The target was an Fe2OG dioxygenase domain-containing protein from Gluconobacter, possibly represented by a single domain. Its binding site was a largely hydrophobic surface of strands and adjoining loops, addressed by a 68-residue minibinder.

Target sequence: MLVSSYDATDSGFFDAHRDNTVPSSAHRQFAVSLNLNEGYEGGELVFPEFGQQTFKAPAGGAVVFSCTLLHAVQPVTAGRRYACLPFVY

Starting binder sequence: SRSRLRIRLLRDADGVPVARVEAVRADGTVLVAPELVANEGSAALFEPDRPRLTFIASDGRQTVKQPQ

Folding the sequences together gives this model.
């Protein structure tokens, strides 16, 4: 399981994308964005197809979503976000 | 005392993938288990210290699933 980190000095974010759009990822069904820490600012998950609302799990929490669902991670503006993104298929 | 997340992959009657997203107590009790359907643009927020799941519908509306 790969741990990713994002921080304010690197403008940590991901632009809107889906998780199953290429042959190597086409098998993915659901994604889990597992938050390993809290106390950072920014780094919210947003689903543009849902509108403007943002979602941020606490440490040890997660957001589970369909890999076909368009999503983005907003910039981390303070602190550092540690997360894992396993897939279920 | 923290709950854990367990995900079971299922298929509905039409063969569409479904994730049953379970908040599970340490003793194995399933507290809540909302389902995400792969083609329905939905998500669930898991909070381990408040054994609940927040279901997020495609219009952004949230429904909280938690033990009675």
């Amino acid at each position: 399981m790969l741990v990713s980190s994002y921080d304010a000095t690197d403008s940590g974010f991901f632009d809107a994308h889906r998780d199953n759009t290429v042959p190597s990822s086409a098998h993915r069904q659901f994604a889990v964005s597992l938050n390993l820490n809290e106390g950072y600012e920014g780094g919210e998950l947003v689903f543009p197809e849902f509108g403007q609302q943002t979602f941020k799990a606490p440490a040890g929490g997660a957001v589970v979503f369909s890999c076909t669902l368009l999503h983005a991670v907003q910039p981390v503006t303070a602190g550092r976000r540690y997360a894992c993104l396993p897939f279920v298929y | 005392s923290r709950s854990r997340l367990r995900i079971r992959l299922l298929r509905d009657a039409d063969g569409v993938p479904v994730a049953r997203v379970e908040a599970v107590r340490a003793d194995g009790t399933v507290l809540v288990a909302p389902e995400l359907v792969a083609n329905e643009g939905s998500a669930a927020l898991f909070e381990p210290d408040r054994p609940r799941l927040t279901f997020i519908a495609s219009d952004g509306r949230q429904t909280v699933k938690q033990p009675q």

At the outset, A44 and F46 in the binder's fourth strand made backbone hydrogen bonds with the backbone of target V64 and A62, respectively. Each round applied one or more replacements to the working design, the best obtained up to that point. All structures and changes in binding described here came from computation, and none from experiment.

Round 1 tested L36I, at a binder loop residue resting against target F30, V64 and F65. The variant was predicted to bind worse and was dropped. Isoleucine reached the same partners, so the contacts did not explain the loss, although branching nearer the backbone may have suited this loop less well.

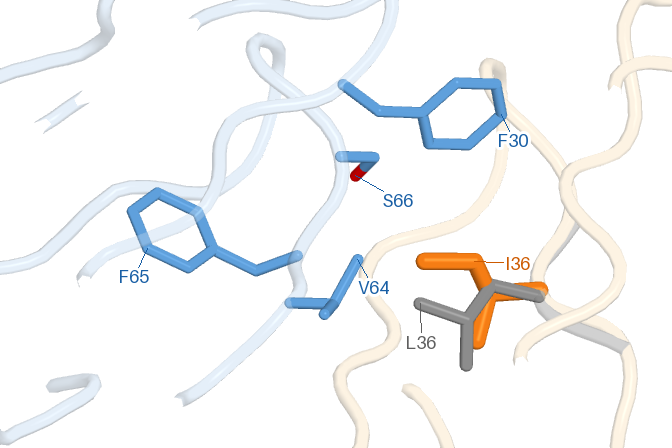
Binder replacement L36I, with the old side chain in gray, the new one in orange, and target F30, V64, F65 and S66 in blue. The close-ups each come from a single predicted structure, whose polar contacts are dashed; only those that persist from model to model count as bonds in the text.

In round 2, P48R changed a binder loop proline that lay against target G60 and G61. It underperformed in silico. Arginine retained only the G60 contact, suggesting that a compact ring fitted this glycine-lined surface better than a long, charged chain.

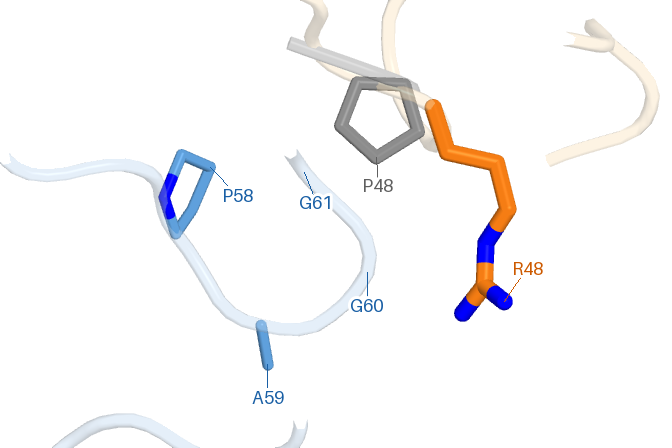
P48R beside target P58, A59, G60 and G61.

Round 3 combined L9V/F46R. Binder L9, in the first strand, touched target F30, V88 and Y89, while F46 covered target G61 and paired with A62. Predicted binding was far worse, and no reliable complex emerged. Shortening a hydrophobic side chain or adding charge to the pairing strand could each have been responsible.

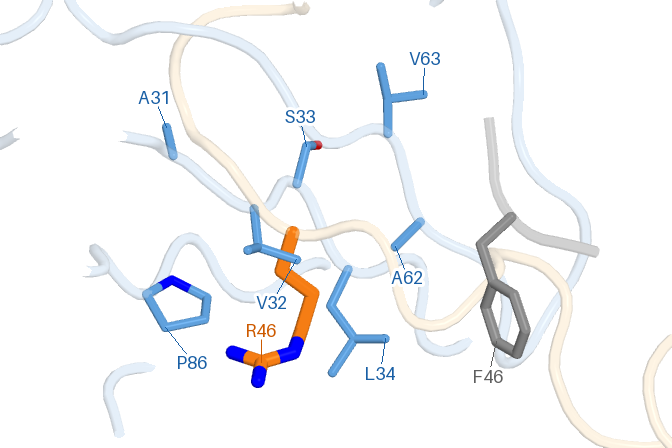
F46R superimposed on the earlier pose, with target residues including V32, A62 and V63.

Round 4 introduced I7R in the binder's first strand, where isoleucine contacted target V64. The variant underperformed by a wide margin in silico and could not be placed with confidence. A charged group was probably poorly accommodated against valine, which offers nothing to compensate for lost hydration.

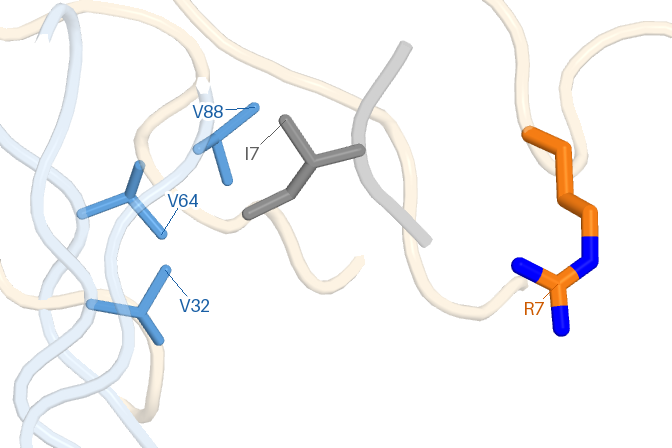
I7R overlaid on the earlier pose near target V32, V64 and V88.

In round 5, L5S altered a leucine on the same strand that only grazed target V32, A62 and V64. This design was predicted to bind far worse, with no dependable binding geometry. Such light contacts hardly accounted for the effect; the leucine may instead have supported the binder's own fold.

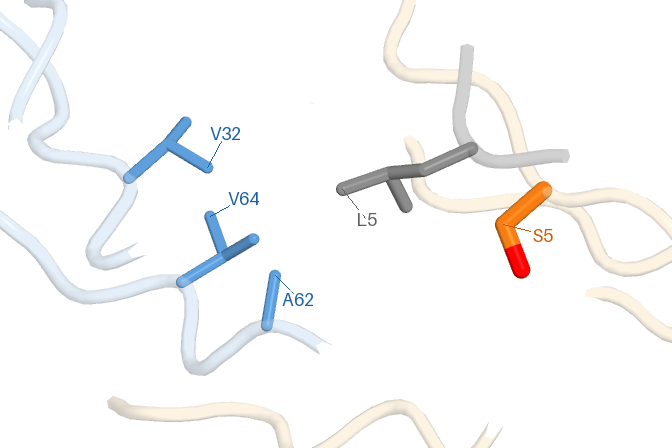
L5S with target V32, A62 and V64.

Round 6 examined P17L, at a proline in the binder's second strand that leaned on target Q29. Computed binding was much worse, and the binder's placement became uncertain. Proline restricts the backbone, and leucine may have relaxed a useful local shape or added unwelcome bulk.

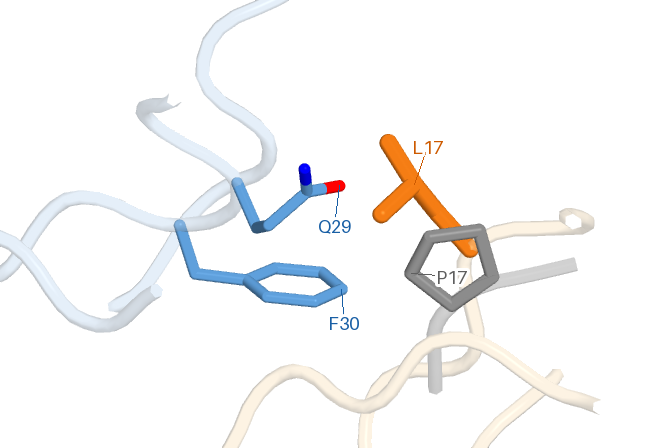
P17L mapped onto the earlier pose beside target Q29 and F30.

Round 7 tried I7K, again at the binder isoleucine facing target V64. It heavily underperformed in silico, yielding no credible arrangement of the two chains. Lysine and arginine thus behaved alike, consistent with a position that needed a nonpolar side chain and rejected positive charge.

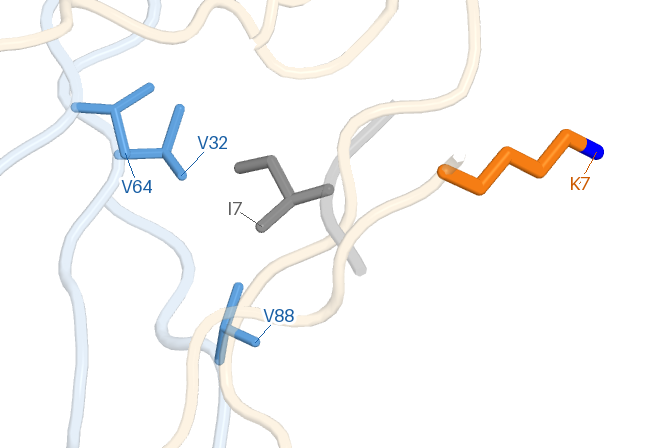
I7K set on the earlier pose, with target V32, V64 and V88.

Round 8 paired A19R/V21G in the binder's second strand, where the original residues met target F30 and V64, respectively. The pair was predicted to bind far worse, and the complex was poorly defined. Arginine may have crowded F30, while glycine removed a side chain and favors strands less than valine does, but the effects were not separated.

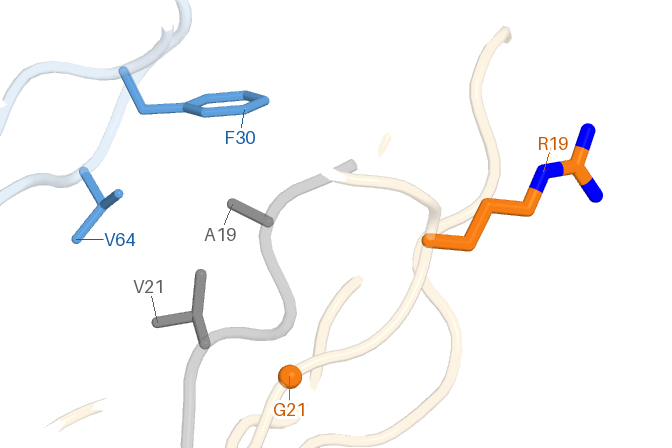
A19R/V21G superimposed on the earlier pose, with target F30 and V64.

In round 9, S58D changed a binder loop serine in slight contact with target E49 and F50. Modelled binding was far worse, without a trustworthy pose. Repulsion between the new aspartate and target E49 was a plausible cause. The starting sequence remained the working design.

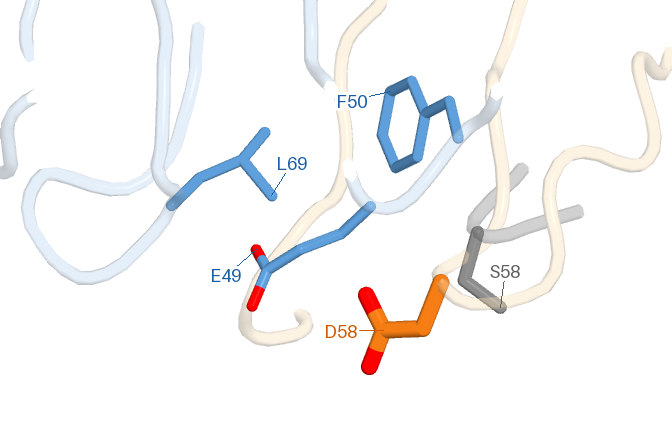
S58D overlaid on the earlier pose near target E49, F50 and L69.

Round 10 applied E40R/S42A to the loop preceding the binder's fourth strand. E40 had no persistent target contact, and S42 brushed target F50, V64, F65, S66 and L69. The variant outperformed the working design in silico and took its place. A42 now formed backbone hydrogen bonding with target S66, while R40 lightly touched target S66 and T68. Nearby, binder V37 and N39 settled against target F30, and N39 hydrogen-bonded to target Q29. Binder V21 and L36 lost their packing with target V64, as did A38 with target F30. The loop appeared to have rearranged and extended the strand pairing, though neither replacement could be credited alone.

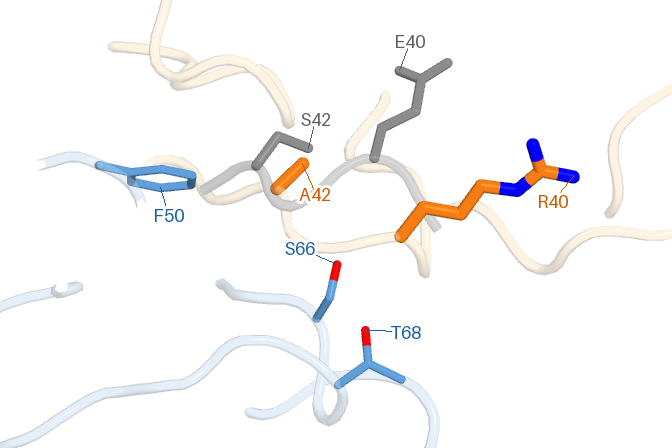
E40R/S42A with target F50, S66 and T68.

Round 11 made N39M in this new background, replacing the loop asparagine that bonded to target Q29 and lay against F30. It was predicted to bind far worse. Methionine found no lasting partner, binder V37 left target F30, and binder G41 lost a backbone hydrogen bond to target S66. The earlier contacts of V21, L36 and A38 returned, suggesting that the loop had partly reverted.

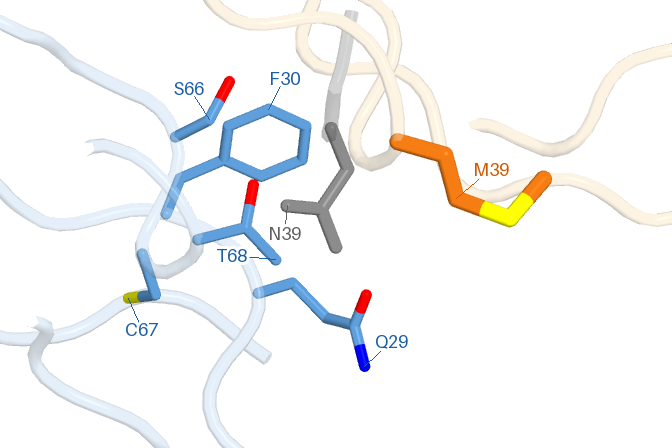
N39M among target Q29, F30, S66, C67 and T68.

Round 12 tested R2A/G60K. Binder R2, in a loop, hydrogen-bonded to the backbone of target A59, and binder G60, in the sixth strand, skimmed target F50. The combination greatly underperformed in silico. Neither new residue engaged the target steadily, and binder V37 and N39 lost their recently gained contacts as V21 and L36 regained packing. Loss of the arginine's hydrogen bond may have contributed, but so may the bulkier lysine.

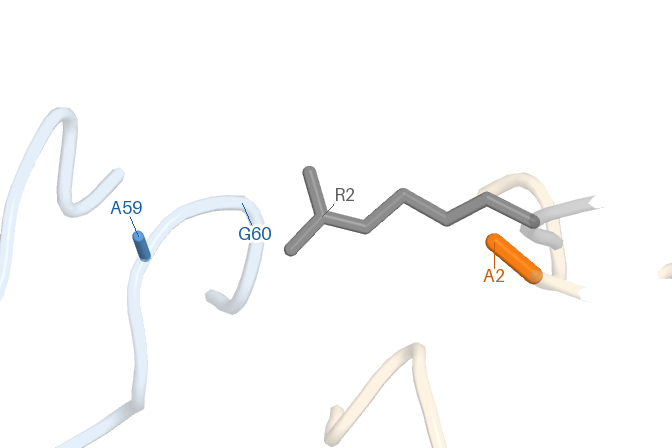
R2A next to target A59 and G60.

In round 13, A19P/P48K replaced the binder alanine against target F30 and the proline against target G60 and G61. Predicted binding was much worse, with no convincing complex. Proline lacks the amide hydrogen used in strand pairing and may have disturbed the second strand, while lysine may have shared arginine's drawback at position 48.

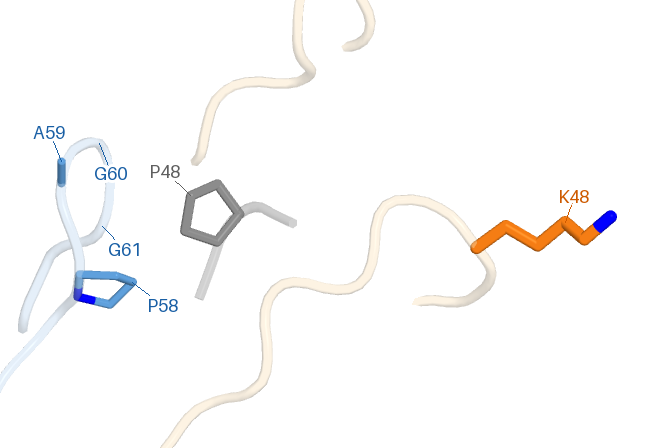
P48K placed on the earlier pose, with target P58, A59, G60 and G61.

Round 14 introduced A44K at the fourth-strand residue whose backbone paired with target V64. The variant fell far behind the working design in silico, and its position on the target was unresolved. Lysine can make the same backbone bonds as alanine, so its size or charge was the likelier problem.

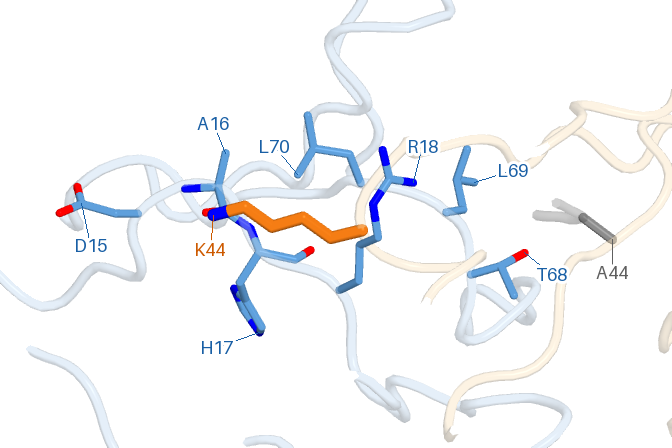
A44K superimposed on the earlier pose, with target residues including H17, R18, T68 and L69.

Round 15 examined L45A, at the neighboring binder leucine that contacted target A57. It was predicted to bind far worse. Alanine touched target F55 instead, and although binder V21 and L36 regained packing, the links from R2 to target A59, V37 to target F30 and N39 to target Q29 disappeared. Leucine's bulk probably helped seat the whole strand.

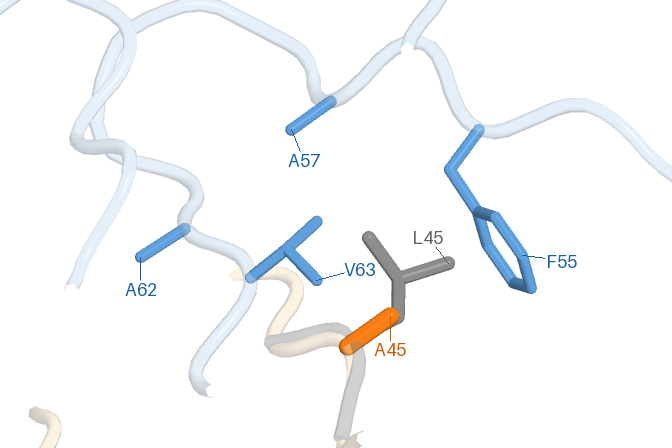
L45A with target F55, A57, A62 and V63.

In round 16, N39V replaced the binder asparagine that engaged target Q29 and F30. Predicted binding was essentially unchanged, and the working design kept asparagine. Valine gave up those contacts but hydrogen-bonded through its backbone to target S66 and T68. The Q29 bond therefore seemed dispensable, and methionine's poor showing may have reflected its length more than its lack of polarity.

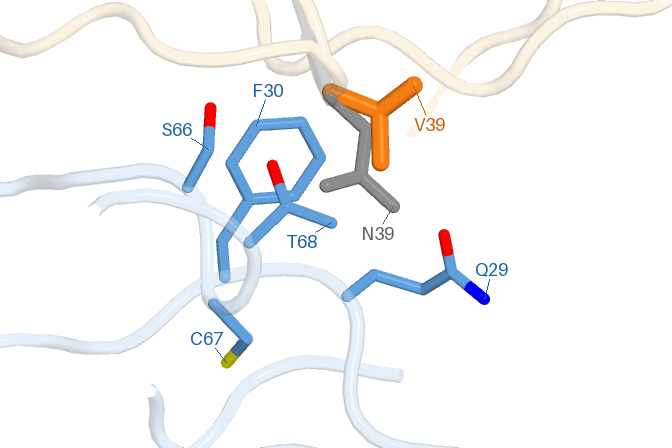
N39V among target Q29, F30, S66, C67 and T68.

Round 17 tried A43I in the binder's fourth strand, where alanine touched target F47 and F65. The variant was predicted to bind better and became the working design. Isoleucine kept those partners and also reached target F50 and L69, apparently filling a hydrophobic pocket that alanine had left partly empty. Binder V21 regained target V64, while N39 lost its contacts with target Q29 and F30, and G41 its bond to target S66.

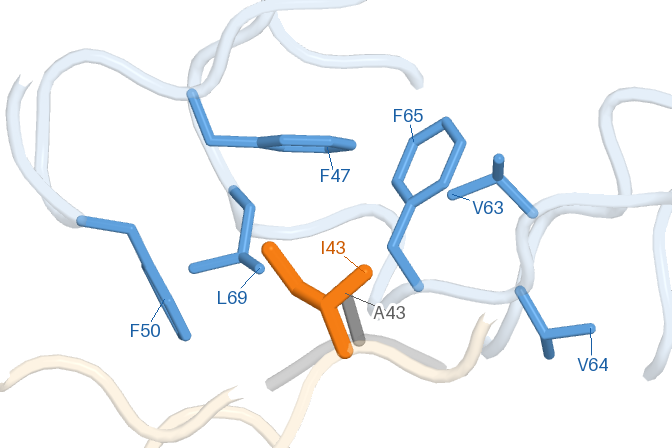
A43I surrounded by target F47, F50, V63, V64, F65 and L69.

The best design overall carried E40R/S42A/A43I. It was predicted to bind far better than the starting design, and its interface was modelled with confidence.

Final binder sequence: SRSRLRIRLLRDADGVPVARVEAVRADGTVLVAPELVANRGAIALFEPDRPRLTFIASDGRQTVKQPQ

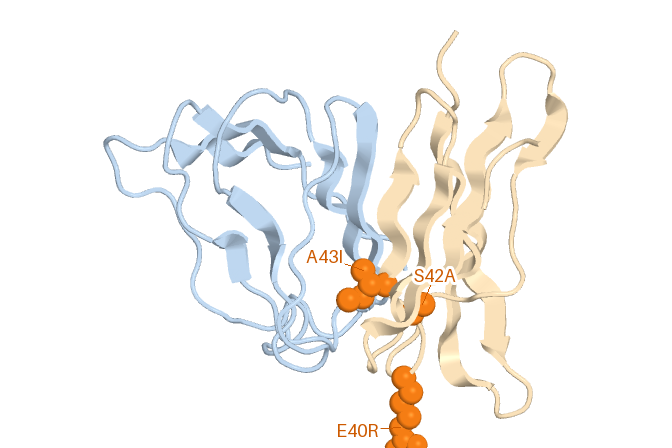
The final complex, with the target in pale blue, the binder in pale orange, and side chains that differ from the start as orange spheres.

Taken together, the predictions favored a binder strand paired with target V64 and A62 through A44 and F46, and flanked by nonpolar packing. Along that stretch they preferred isoleucine at 43 for the pocket of target F47, F50, F65 and L69, alanine over lysine at 44, leucine over alanine at 45, and proline at 48. In the preceding loop they favored R40 and A42 together, leucine at 36, and a compact residue, asparagine or valine, at 39.

The remaining interface rested mainly on nonpolar binder I7, L9, P17, A19, V21 and V37 around target F30 and V64, with I56 and S58 against target F55 and F50, and R2 bonded to target A59. The predictions disfavored positive charge at binder positions 7, 44 and 48, an acid near target E49, loss of the proline at 17, and smaller side chains in place of L5 or L45.